Biochemist: The target is an ASCH domain-containing protein from Bradyrhizobium: MKIISIRQPWACLIITGGTDVQTGGTLLKDVENRSWATAYRGPLLVHASQRPDAIRPDEIERRFGVRLEGEQQLGGVIGMVDIVDCVRPHASRWYARDHFAFVLANPRPLPFVRWKGALSLRTAPAELLALIDEQTKRAA

The starting design is an 87-residue minibinder: DERDIPVDSQATPEEQARLRGIIRLARQKGLSRKEIYMLMFVVHQALAEMSLEEILAMVEGMSKEEILALIEKVVGGQAHIFDSIPN

Predicted starting complex, target first:
């Protein structure tokens, strides 16, 4: 099991999505952009970085057609996805030119677990997995 | 040019400077643009077990030929990921 740190609001757009301004439905971010590639495929914990991206909500709405919803938690695990591919380029509206696209599927929220972020992909420590399991049992 | 090869924007300024330092070393040793992208794949994989300082020191001490051999060993059958990147 790997973990990746992603700045808000992108982390919440991956896990929960936002409101599509044209349809009113849920719009999910299906790509994470990185300057580096990975061969990892499978489950990926999404950690919301302590520091958010400075981009304004109105700029996100203008560029991507999505309105942000709910609280954007910081400095912890917020959910899980599957990384199913790593390609350059990709057709998604979320793709940033000249990046590798980590293609994401099956977003699922998890109870928030405060945890320190890290560069790149890391192996999720057993302590973190135990905390997530404990919090998931309490929420169930 | 160093500015043509992006570094991870999610990295701290100190981490970005070290990543750029690795790119600079690779250029000085004669790696092509595509080879440097492949090296960065190796670097980001190595971060699971090594600090960025240790990786920088390792690359500094390697010849071009040693770096290319490491790239071949680590990238292996994944080389197609880099097909869109010119040399």
């Amino acid at each position: 099991m790997k973990i990746i740190s992603i700045r808000q609001p992108w982390a919440c757009l991956i896990i929960t999505g936002g409101t599509d301004v044209q349809t009113g439905g849920t719009l999910l971010k299906d790509v994470e952009n990185r300057s580096w590639a990975t061969a990892y495929r499978g489950p990926l914990l999404v950690h919301a970085s302590q520091r958010p991206d400075a981009i304004r909500p109105d700029e996100i709405e203008r560029r991507f057609g999505v309105r942000l919803e709910g609280e954007q938690q910081l400095g912890g695990v917020i959910g899980m996805v599957d990384i199913v591919d790593c390609v350059r380029p990709h057709a998604s509206r979320w793709y940033a030119r000249d990046h590798f696209a980590f293609v994401l599927a099956n977003p699922r929220p998890l109870p928030f677990v405060r945890w320190k972020g890290a560069l790149s992909l890391r192996t999720a420590p057993a302590e973190l997995l135990a905390l997530i399991d404990e919090q998931t049992k309490r929420a169930a | 040019d160093e500015r043509d090869i992006p570094v991870d924007s999610q990295a701290t300024p100190e981490e970005q400077a070290r990543l750029r330092g690795i790119i600079r070393l690779a250029r000085q040793k004669g790696l092509s643009r595509k080879e440097i992208y492949m090296l960065m794949f190796v670097v980001h994989q190595a971060l699971a077990e090594m600090s960025l300082e240790e990786i920088l020191a390792m690359v500094e001490g390697m010849s071009k030929e040693e770096i290319l051999a490491l790239i071949e060993k680590v990238v292996g059958g994944q080389a197609h990921i880099f097909d869109s990147i010119p040399n």

Where do they meet?

Structural biologist: Mostly along target loops. On the binder's second helix, F41 lies against target A37, T38 and A39, and H44 against target W36 and S120. An early binder loop reaches target R7, R34 and S35, while the tail covers target R88 and F100. All structures and effects on binding here are computed, not measured.

Biochemist: Call the best design so far the parent. Does the Q78->N candidate outperform it?

Structural biologist: Yes, by a wide predicted margin, and it becomes the parent. Binder Q78, in a loop, rests against target A39, which the shorter asparagine only grazes. Elsewhere, binder L52 gains contact with target L119. These small shifts don't readily explain so large a gain.

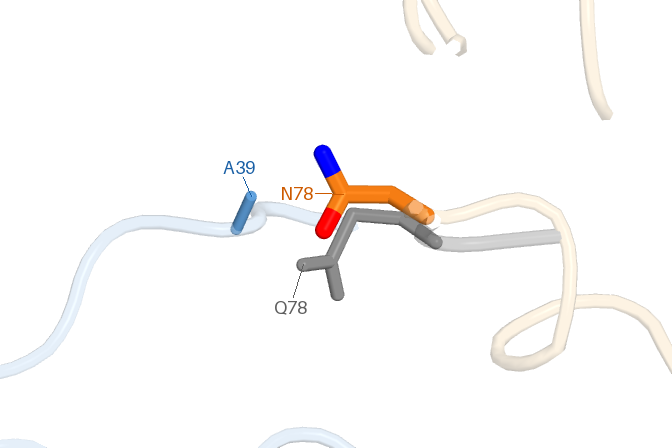
Q78->N beside target A39, with the old side chain gray, the new one orange and the target residue blue. The close-ups each come from a single predicted structure, whose polar contacts are dashed; the text goes by what most predictions agree on, which may be fewer bonds.

Biochemist: Could F41->L weaken the interaction?

Structural biologist: Yes, it is predicted to weaken it greatly. Leucine keeps none of phenylalanine's hold on target A37, T38 and A39, and the binder docks differently. Being hydrophobic is apparently not enough here.

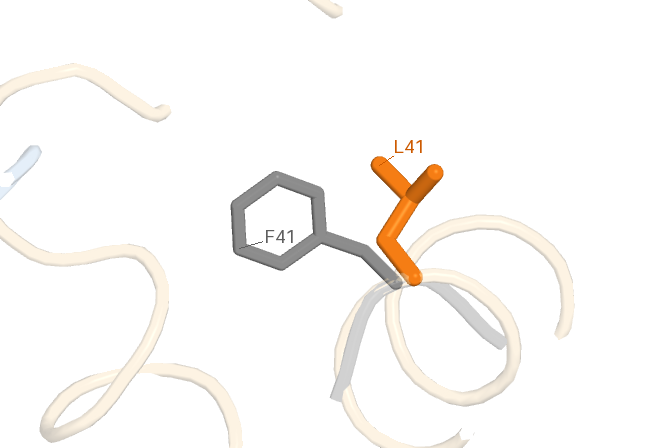
F41->L, with the parent superimposed on the candidate's pose.

Biochemist: Would ordering S9->F/I81->T give me a better binder?

Structural biologist: No, expect a much worse one. In the binder's loops, S9 brushes target R7 and I81 leans on target F100. Neither replacement finds a lasting contact, and the pose changes. Added bulk at 9 or lost hydrophobic surface at 81 could be responsible.

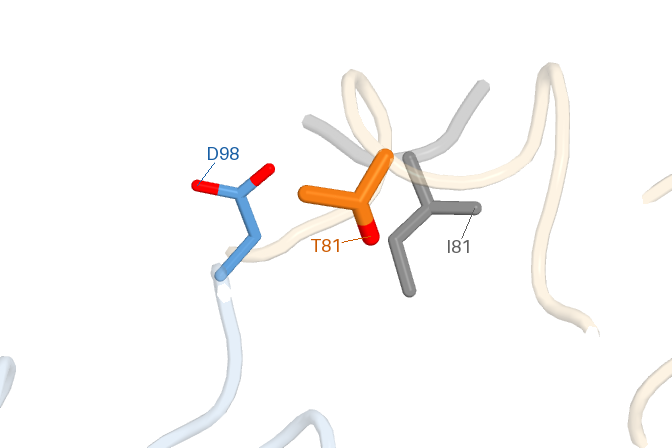
I81->T and target D98, with the parent overlaid on the candidate's pose.

Biochemist: How about F41->Y: better, worse or equivalent?

Structural biologist: Equivalent in the predictions, so F41 stays. Tyrosine still covers target A37 and T38, though no longer A39. That suggests the flat aromatic ring is what matters, with the hydroxyl adding little.

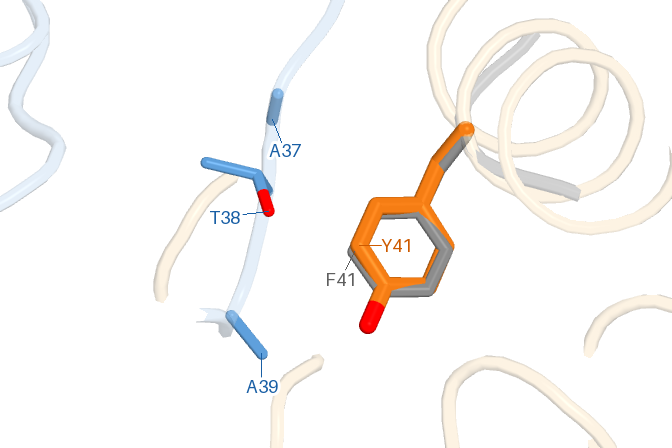
F41->Y with target A37, T38 and A39.

Biochemist: Do you estimate that H44->W/L47->Q improves, impairs or maintains binding?

Structural biologist: It is predicted to impair it severely. On the parent's second helix, H44 nestles against target W36 and S120, its backbone hydrogen bonding to S120, while L47 touches target L119 and S120. The candidate cannot be placed reliably, so its contacts are unknown, and neither mutation can be singled out.

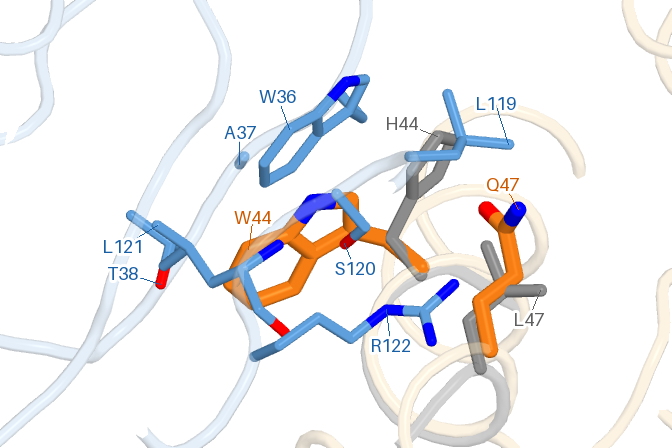
H44->W/L47->Q superimposed on the parent's pose, near target W36, L119 and S120.

Biochemist: Does D8->Y/A11->L bind better than the parent?

Structural biologist: No, it underperforms in the models. Binder D8 ties the early loop down through a salt bridge to target R34 and hydrogen bonds to target S35 and W36, whereas binder A11 only skims target R7 and L119. The candidate sits differently, with neither new residue steadily engaged. Losing the aspartate is a plausible cause, though it isn't isolated.

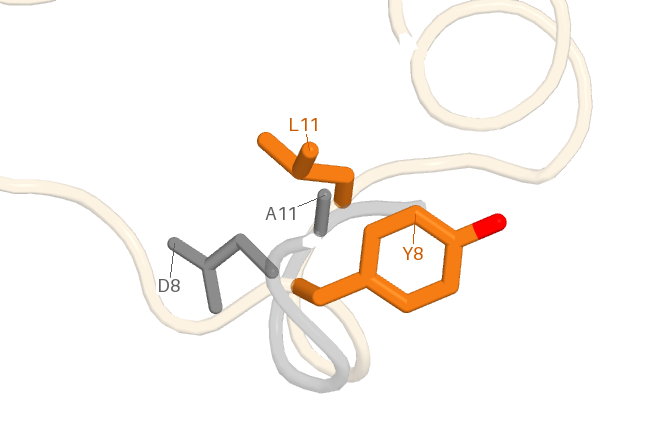
D8->Y/A11->L, with the parent aligned to the candidate's pose.

Biochemist: Might F41->S loosen the binder's grip?

Structural biologist: Yes, weaker binding is expected. Serine touches target A37 and hydrogen bonds to its backbone, but gives up target T38 and A39. Binder A11 gains contact with target L119 as binder L52 loses it, and binder Q10 loses a hydrogen bond to target E32. The new polar contact seems not to make up for the ring.

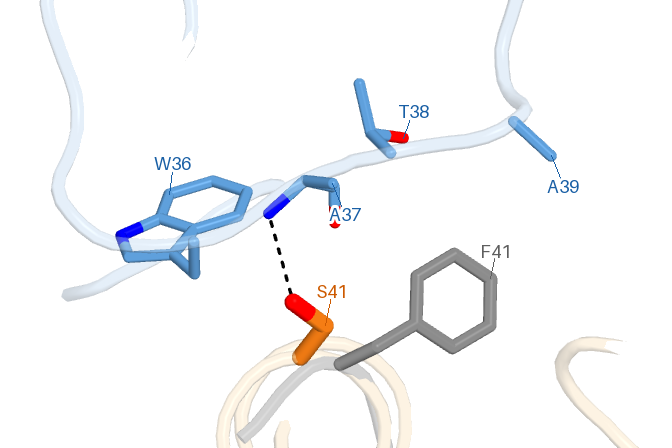
F41->S with target W36, A37, T38 and A39.

Biochemist: Would I get a better binder with I81->L?

Structural biologist: Yes, a better one by prediction, and it becomes the parent. This tail residue moves from target F100 to target A37. Leucine is the same size but branches farther from the backbone, which may fit this nonpolar spot better. Binder D8 also rearranges, trading its salt bridge with target R34 and packing against W36 for packing against R34 and new hydrogen bonds to target S35.

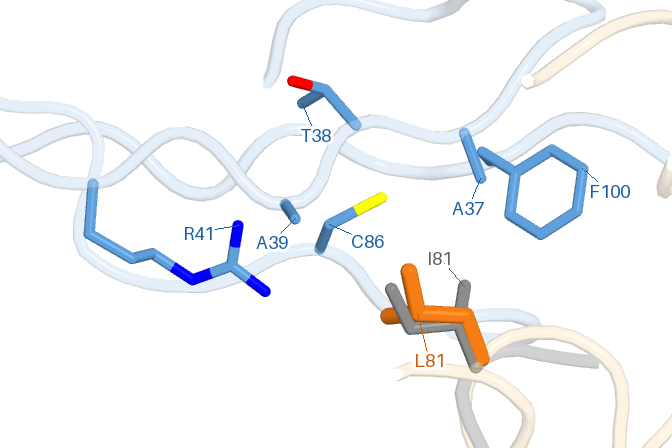
I81->L among target A37, C86 and F100.

Biochemist: Is F41->D better, worse or equivalent?

Structural biologist: Far worse, as computed. Aspartate hydrogen bonds to the backbone of target A37 but loses the ring's packing across target A37 to A39. Binder D8 returns to its salt bridge, dropping its new bonds to target S35. Partly burying a charge at 41 probably adds to the cost.

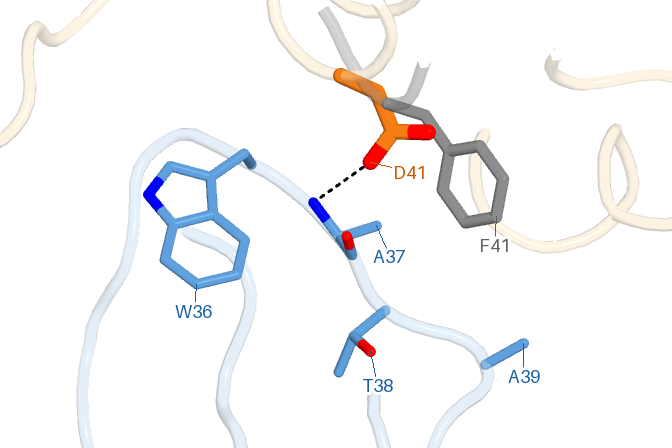
F41->D beside target W36, A37, T38 and A39.

Biochemist: What is your estimate for L81->V/S84->E?

Structural biologist: It is expected to impair binding. The shorter valine leaves target A37 for F100. Binder S84, also in the tail, hydrogen bonds to the backbone and side chain of target R88, whereas glutamate hardly reaches target R88 and P89. An opposite charge doesn't guarantee a salt bridge, though either mutation could account for the decline.

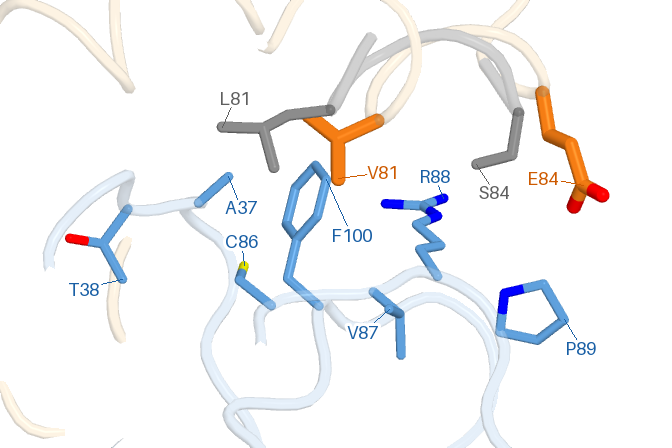
L81->V/S84->E with target A37, R88, P89 and F100.

Biochemist: Does the I85->V candidate beat the parent?

Structural biologist: No, they are predicted to perform alike, so I85 stays. This tail isoleucine contacts target R88 and F100, while valine keeps only R88, and binder S84 loses a hydrogen bond to that arginine. The position seems to tolerate a modest trim.

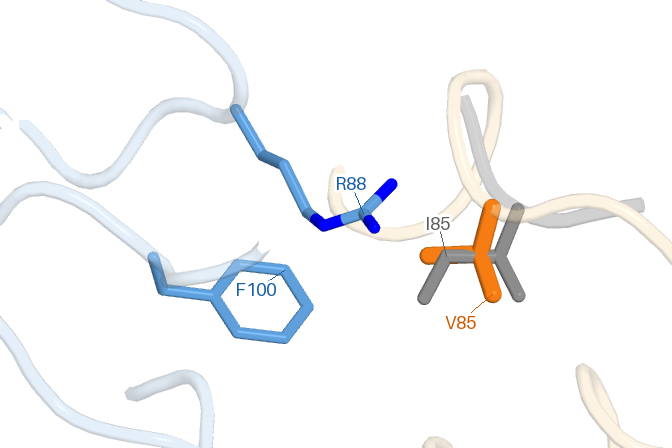
I85->V next to target R88 and F100.

Biochemist: Could P6->A weaken binding?

Structural biologist: Unlikely; modelled binding stays similar, and the parent is kept. Proline in the early loop sits against target S35, which alanine scarcely meets. Binder D8 again swaps hydrogen bonds to target S35 for the R34 salt bridge. The proline ring appears dispensable.

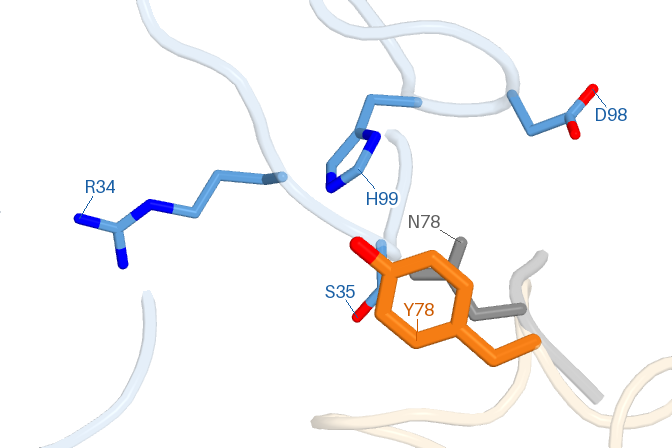
P6->A with target S35 and D98.

Biochemist: Would F41->A/N78->Y be a better binder to order?

Structural biologist: No, the prediction is a far worse one, in a different pose. Alanine loses the ring's contacts with target A37 to A39. Binder residue 78 goes from grazing target A39 to lying against target S35 and H99, hydrogen bonding to the histidine. The missing ring fits the other results at 41, but the tyrosine may contribute.

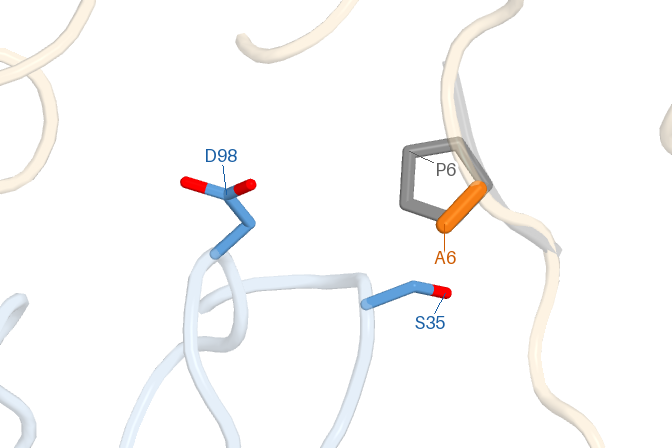
N78->Y near target S35 and H99, with the parent overlaid on the candidate's pose.

Biochemist: How do you rate Q10->D/Y37->H: better, worse or equivalent?

Structural biologist: Better, according to the predictions, and both mutations carry forward. Binder Q10 touches target R7 and R34 and hydrogen bonds to the R7 backbone. Aspartate at this loop position forms salt bridges with both arginines, despite the like charge of target E32 nearby. On the second helix, residue 37 contacts target F100 before and after. Charge pairing is the more obvious explanation, but neither mutation appears alone.

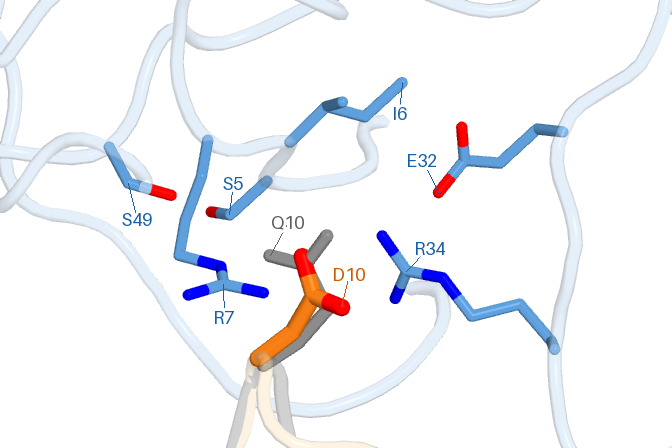
Q10->D among target R7, E32 and R34.

Biochemist: Should L81->W improve, impair or maintain binding?

Structural biologist: The models have it impairing binding sharply. Leucine fits against target A37 and C86, while tryptophan spreads over target A37 to A39, the patch binder F41 uses. Binder H37 and I85 lose target F100, and binder F82 loses target A37. The large ring probably crowds its neighbours out of place.

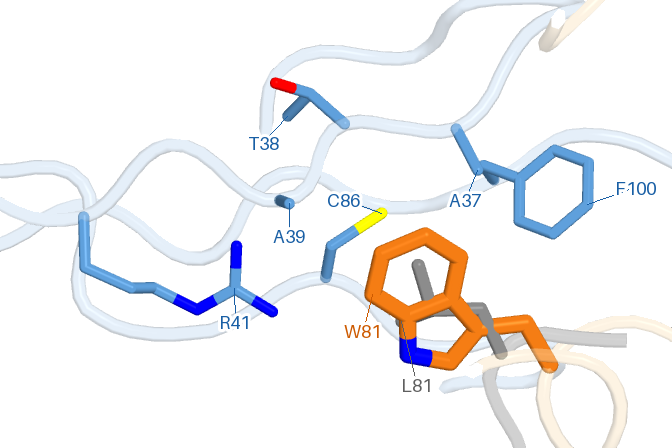
L81->W with target A37, T38, A39, C86 and F100.

Biochemist: Does H44->Y/I85->R outperform the parent?

Structural biologist: No, its predicted binding falls far short. Tyrosine still touches target W36 and S120 but lacks histidine's hydrogen bonds to S120. Arginine exchanges packing against target R88 and F100 for a salt bridge to target D85, contact with target V87 and a backbone hydrogen bond to R88. The binder's early loop also loses packing against target R34 and S35. The new contacts apparently don't repay the combined losses.

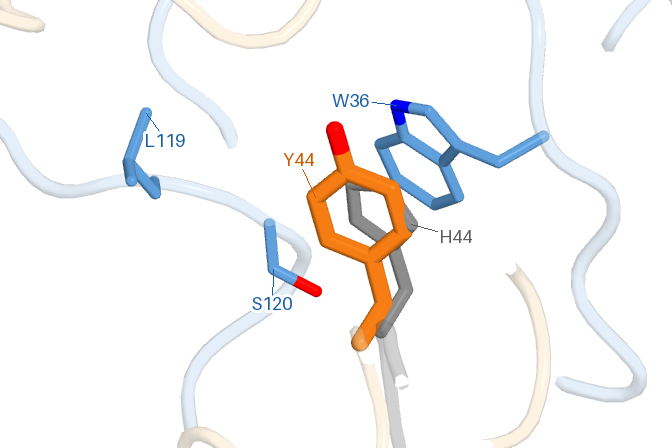
H44->Y beside target W36, L119 and S120.

Biochemist: Which design comes out best overall?

Structural biologist: The one carrying Q10->D/Y37->H/Q78->N/I81->L, predicted to bind far better than the start, with a confidently modelled interface. Its sequence is: DERDIPVDSDATPEEQARLRGIIRLARQKGLSRKEIHMLMFVVHQALAEMSLEEILAMVEGMSKEEILALIEKVVGGNAHLFDSIPN

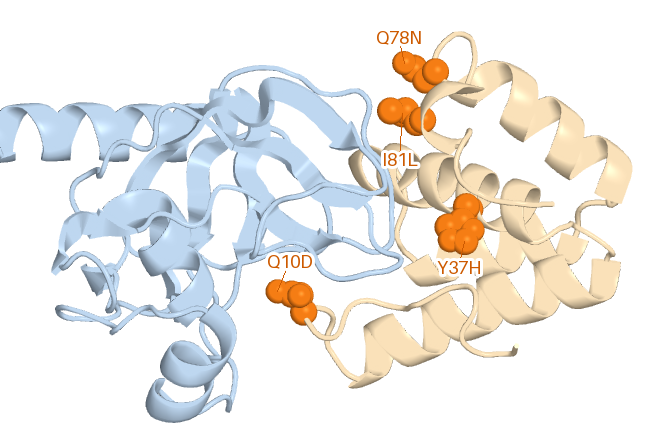
The whole final complex, with the target pale blue, the binder pale orange and side chains that differ from the start as orange spheres.

Biochemist: So what does this target want from a binder?

Structural biologist: The predictions favor an aromatic ring at binder 41, phenylalanine or tyrosine, over target A37 and T38. They prefer leucine at 81, against target A37 and C86, and asparagine over glutamine at 78, for unclear reasons. Binder H37, F82 and I85 gather around target F100.

Paired mutations give less certain support to aspartates at binder 8 and 10, near target R34 and R7, histidine at 44 against target W36 and S120, leucine at 47 on target L119, and serine at 84 bonding to target R88. Alanine at binder 6 and valine at 85 are tolerated. The predictions argue against nonaromatic residues at 41, tryptophan's bulk at 81, and combinations that disturb the hydrogen bonds of binder D8, H44 or S84.